# A minibinder against bacterial erythromycin esterase

The target is a bacterial erythromycin esterase, possibly a single domain of it. The binding site combines a partly hydrophobic helix with neighbouring strands and a largely polar stretch rich in loops.

Target sequence: MIGGGPNSWNIRDQHMADTLNRLLTFHGKNAKAIVWQHNTHIGDARATDMALTGMFNTGELARKQYEDKDVVLVGFGSYKGKVMAGTSWGAPMQAMQMPDARKDSWEYLLHQAGNENKLLIMNNFSGNPQLLENHIDHRAIGVVYNPLHERYGNYVPTILPLRYDAFIYLDETTALHPLHIKPDGNQIPETYPFGV

Starting minibinder, 68 residues: MESENSLVKIYTDKDYLIGVFKDNKTKEYFGILIDFTKSYGQLFGLSSEEVDKVDEDNYEEFAKEFLA

A model of the two together, with the target as the first chain:
Amino acid sequence: MIGGGPNSWNIRDQHMADTLNRLLTFHGKNAKAIVWQHNTHIGDARATDMALTGMFNTGELARKQYEDKDVVLVGFGSYKGKVMAGTSWGAPMQAMQMPDARKDSWEYLLHQAGNENKLLIMNNFSGNPQLLENHIDHRAIGVVYNPLHERYGNYVPTILPLRYDAFIYLDETTALHPLHIKPDGNQIPETYPFGV
Amino acid sequence: MESENSLVKIYTDKDYLIGVFKDNKTKEYFGILIDFTKSYGQLFGLSSEEVDKVDEDNYEEFAKEFLA
């Protein structure tokens, strides 16, 4: 993140949250929306090390603006498999093999319980105040990805039960295959199964 | 950069998971319990004595104490 910093991030996420609010207001009191974005925009930034640098995000703003019953934040995690990402900004998206999730991470922990996909409902999580201060690493893969350097650059210290209302764990992912691609073309258009 | 917390014990089956972490700065322990049959979880502090007690033979009984 060169030249952007927390101010640039916050302006972008504030704009997205303001846009969502305007759309809901203009479409009426019974309007509902689904916001598809990367975990770094969806999960409550207060439950991550983003908050230490003054960063907030759309998920945090939604929780502050709307009642708890009206907001559901859903995060995704994976242990291994493939993701669609580029080697640099603006580069074509391609399928890349992820290494196994780092030991001491949420994804590693969940993998040890078996290779099934899992759903955690965070409303059922409880604990003492010490829990609320204990971050465990949560895998984050952006639109630019180098799997050889993932170990140090692709984990966000996270209080998972506070970051999301629900967590969908996919033990092994596959790269998305775009609809309407001819089978004999063999060129997979760049799609991003995992947002940044 | 190293993780702030180290996983020091884990016991799990298709129904339950208990993970024990050590905070690398404070040297204090905490645990996570997940009950997959109910989509339920709990995070809790642990003393060193409690960490020493939990093992592969008793982790289910240990988990039930926190589920109660």

The binder initially meets the site mainly through its strands. Its L7, I10, L17 and F21 gather around target L109, while its G41 and L43 form backbone hydrogen bonds with target S126. All structures here are computed, and every verdict on binding comes from a predicted score for the interface, not from an experiment. Each design mutates the parent, meaning the best binder so far.

## The surface around target I136 and W106

F30Y/Y40K is predicted to bind worse than the starting design. In the parent, binder F30 rests against target N134 and I136, and binder Y40 against target N124. The mutant cannot be placed reliably, so it is unclear whether the added hydroxyl, the exchange of a ring for a charged chain, or both are responsible.

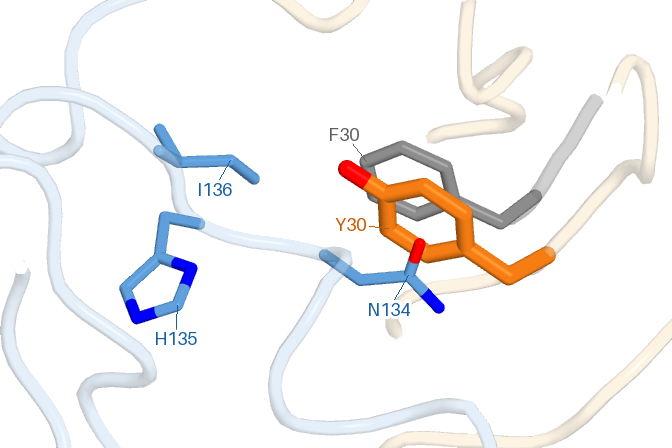
F30Y beside target N134, H135 and I136, with the old side chain gray, the new one orange and target residues blue. Here and below, any dashes link polar atoms that lie close in one sampled model; the text counts only contacts that most of the models share.

I32V is superior by the score and becomes the parent. Both side chains contact target W106, so the contacts do not explain the gain. Valine keeps the branched, hydrophobic character that suits a strand, and being one carbon smaller it may fit more easily.

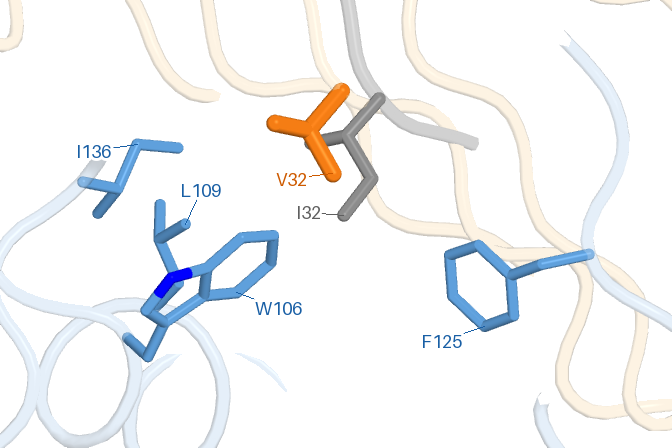
I32V with target W106, L109, F125 and I136.

I34R is predicted to be very harmful. Binder I34 lies against target L120, whereas the arginine variant has no dependable pose. A long, charged side chain is probably hard to accommodate at this hydrophobic contact.

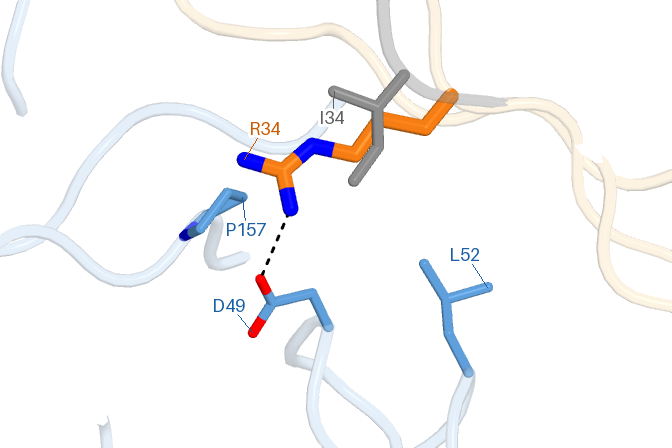
I34R, with the old binder laid onto the new pose near target D49, L52 and P157.

D23N is predicted to be helpful and is carried forward. Binder D23 has no stable target contact, while the asparagine just grazes target N134; binder L7 also stops packing against target D104. With so little new contact, the benefit may come from removing a negative charge near target E133.

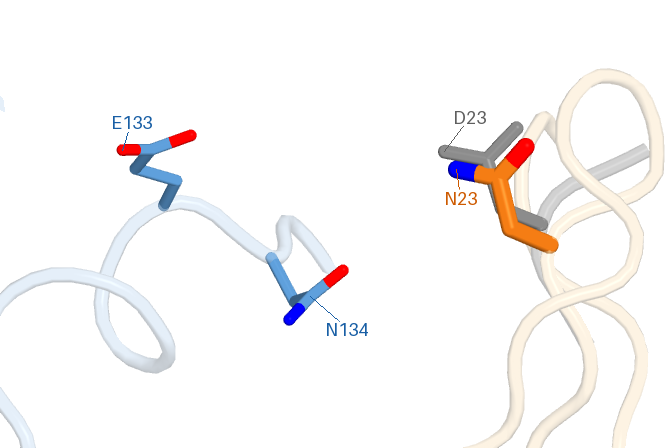
D23N near target E133 and N134.

## The helix around target L109 and the interface margins

G45A leaves the score about where it was, and the parent stays. Alanine loses the glycine's faint contact with target L131. Binder T12 and F36 also lose their packing against target Q112 and L110, respectively, apparently at little cost.

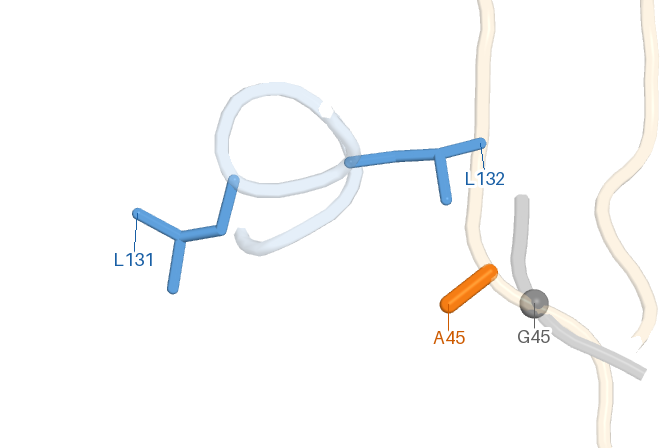
G45A near target L131 and L132.

With F21L, the binder is predicted to bind far worse. The phenylalanine bridges target L109 and I136, but leucine reaches only I136. Binder S3, I10 and T12 also lose packing against target D104, L109 and Q112, respectively. The broad ring plausibly helps seat this whole side of the binder.

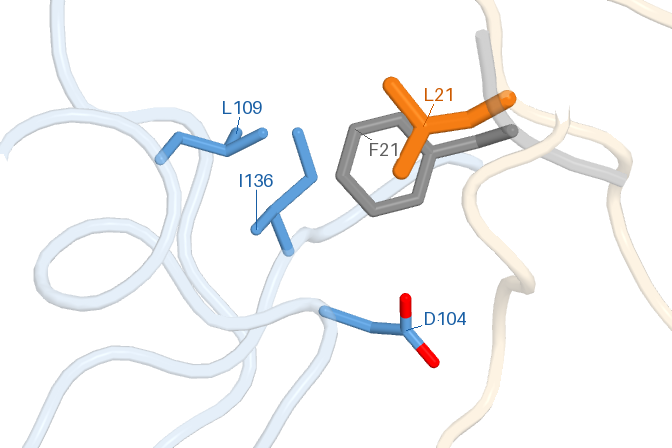
F21L with target D104, L109 and I136.

K14R is predicted to be harmless but offers no advantage, so it is not kept. Neither positively charged side chain makes a lasting target contact from this binder loop. New packing elsewhere, between binder L43 and target L131, brings no evident benefit.

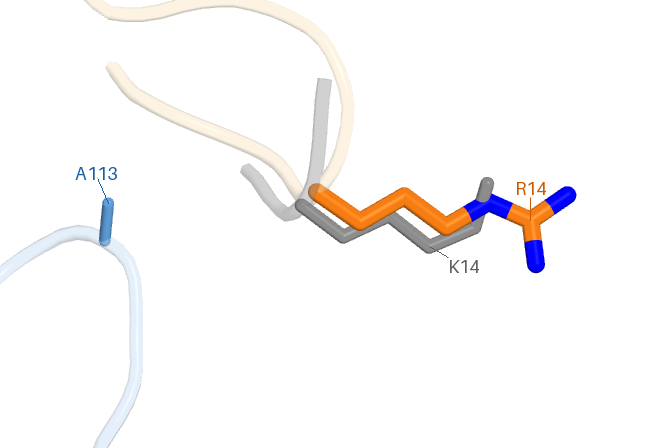
K14R near target A113.

L7Y/L17W is far inferior by the score. In the parent, both leucines contact target L109, and binder L7 also meets target Y108 and forms a backbone hydrogen bond to target D104. The mutant yields no trustworthy pose. Larger aromatic rings may crowd the helix, though the two effects cannot be separated.

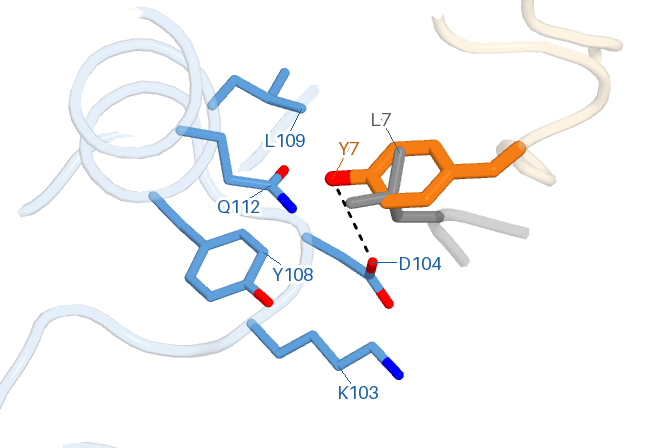
L7Y with target K103, D104, Y108, L109 and Q112.

F21I is predicted to be strongly harmful. The parent's ring spans target L109 and I136, and with isoleucine the complex is no longer modelled with confidence. Since leucine also fares badly, hydrophobicity alone seems insufficient: the position probably needs phenylalanine's reach or flat shape.

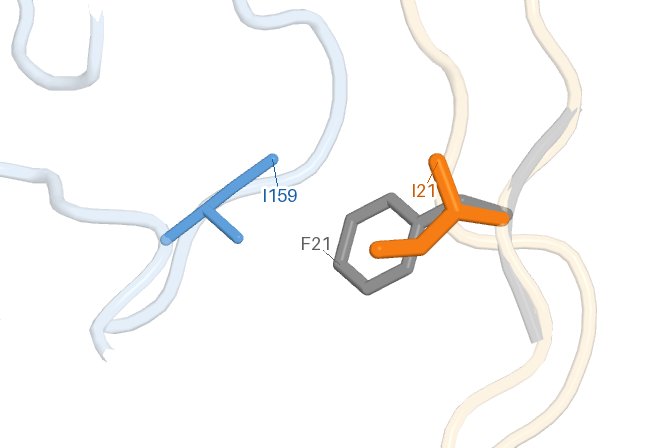
F21I, with the old binder laid onto the new pose near target I159.

E28L makes no real difference to the score and is not retained. Neither glutamate nor leucine steadily touches the target from this strand position, so the added hydrophobic surface finds no partner.

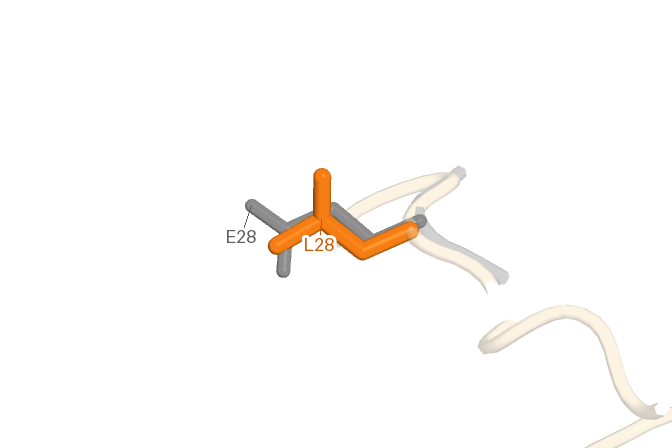
E28L, with no target residue close enough to be drawn.

The L7K design is predicted to bind much worse. Binder L7 sits against target Y108 and L109, with its backbone bonded to target D104, while the lysine variant has no reliable placement. The likely cause is a charge introduced where a compact hydrophobic group covers the helix.

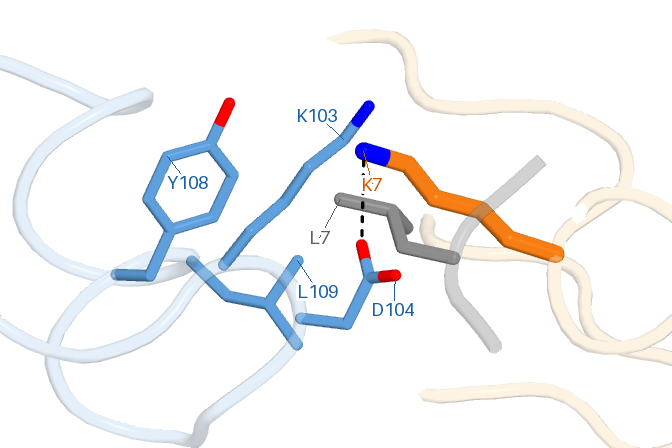
L7K with target K103, D104, Y108 and L109.

## The stretch from target S126 to H135

F30D/G45S scores about level with the parent, which stays. At binder position 30, aspartate gives up packing against target I136 but keeps contact with target N134 and adds a hydrogen bond to it. At binder position 45, a glancing contact with target L131 gives way to a hydrogen bond to target Q130. Binder Q42 also gains packing against target S126, and binder L43 a backbone bond with target N128. These gains may offset the lost ring.

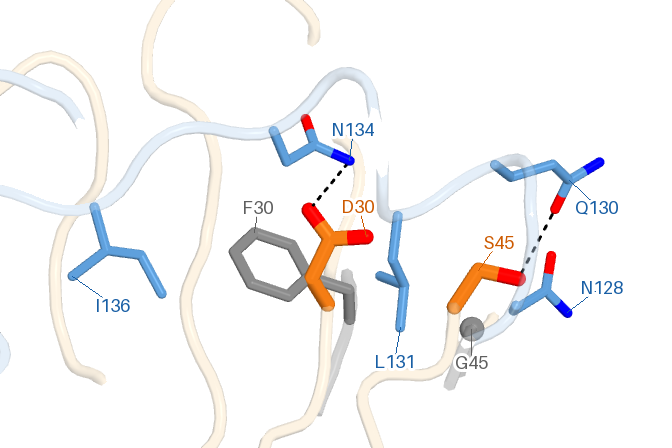
F30D/G45S with target N128, Q130, L131, N134 and I136.

N5H/Q42T is inferior by the score. Histidine keeps binder N5's hydrogen bond to the backbone of target H135, adds one to target N134 and packs against both. Threonine replaces light contact with target F125 and S126 by a bond to the S126 backbone. Meanwhile, binder S3 and T12 lose packing against target D104 and Q112. Those losses, or the cost of burying polar groups, may outweigh the new bonds, but neither mutation can be singled out.

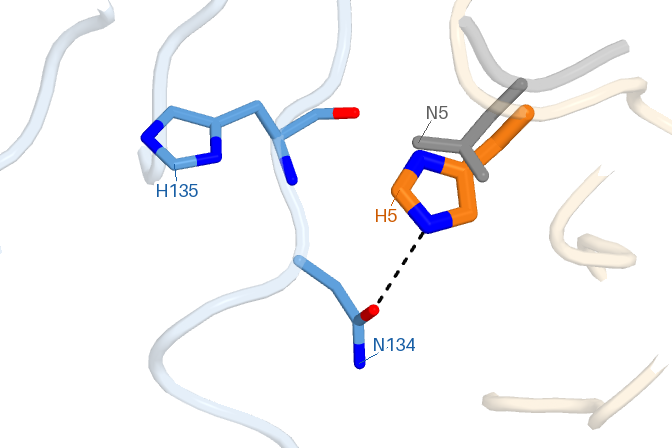
N5H with target N134 and H135.

F44H/F66V is predicted to bind far better and becomes the parent. Binder F44 only brushes target L131, whereas H44 hydrogen-bonds to target S126 and lies against S126 and G127. Position 66, in a binder helix, has no persistent target contact before or after.

The pose also shifts. Binder E4 gains packing and hydrogen bonds with target H135, while binder S3, T12 and F30 lose packing against target D104, Q112 and I136, respectively. Histidine's polar ring plausibly suits this loop, but F66V could contribute by changing the binder's internal packing, so the credit belongs to the pair.

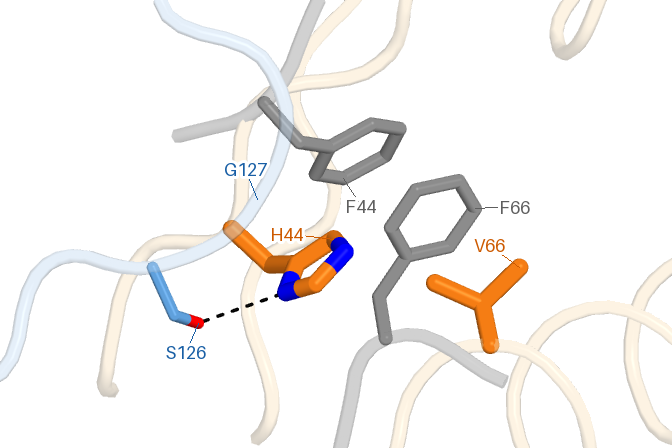
F44H/F66V, with the old binder laid onto the new pose beside target S126 and G127.

## The helix face from target L109 to A113

L17I/N23S is predicted to be neutral and is not adopted. Isoleucine preserves the leucine's contacts with target L109, L110 and A113. Serine loses the hydrogen bond that binder N23 now makes to target N134. Also lost are binder N5's bond to that residue, binder E4's bond to the target H135 backbone, and binder F21's packing against target L109. These contacts appear dispensable here, which suggests that F21's value goes beyond touching L109.

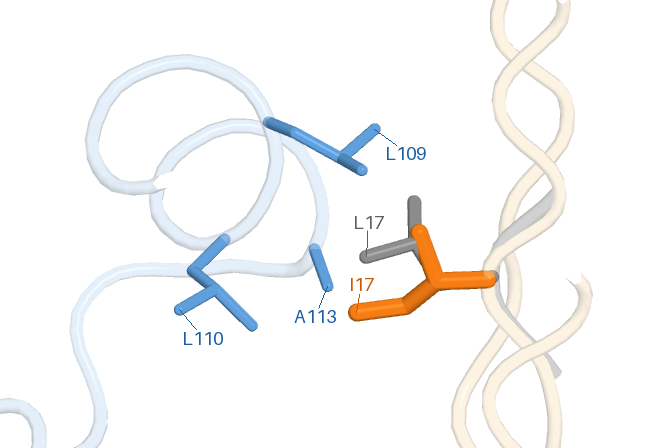
L17I with target L109, L110 and A113.

Predicted binding is essentially unchanged by I10V, and the parent stands. Valine reaches target L109 and Q112 just as isoleucine does, so the extra carbon seems unnecessary.

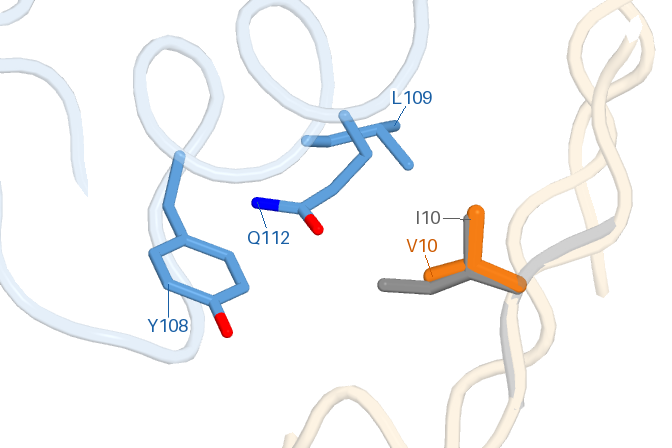
I10V with target Y108, L109 and Q112.

## The whole interface

The best design carries D23N/I32V/F44H/F66V. It is far superior to the start by the score, and its interface is modelled with confidence.

Final sequence: MESENSLVKIYTDKDYLIGVFKNNKTKEYFGVLIDFTKSYGQLHGLSSEEVDKVDEDNYEEFAKEVLA

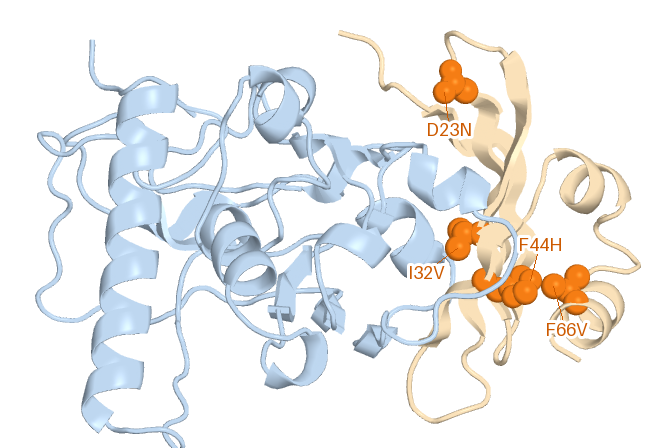
The final complex, with the target pale blue, the binder pale orange and side chains that differ from the start as orange spheres.

The predictions favor a closely fitted hydrophobic surface against the target helix: leucine at binder position 7, phenylalanine at 21, and branched aliphatic residues at 10 and 17, where modest changes are tolerated. They also prefer valine to isoleucine at 32, and isoleucine to arginine at 34.

Along the target's polar stretch, they favor a neutral polar residue at binder position 23 and histidine at 44, tested only together with valine at 66. Backbone pairing supports this side of the final model: binder G41 bonds with target L119 and I121, binder L43 with target S126, and binder G45 with target S126 and N128. The L43 side chain nestles among target W106, L120, M122, F125 and P161, although no design varies it.

The predictions argue against positive charge at binder positions 7 or 34, leucine or isoleucine at 21, and large aromatics at 7 and 17 together. They also disfavor F30Y/Y40K and N5H/Q42T, the latter showing that extra hydrogen bonds need not improve predicted binding.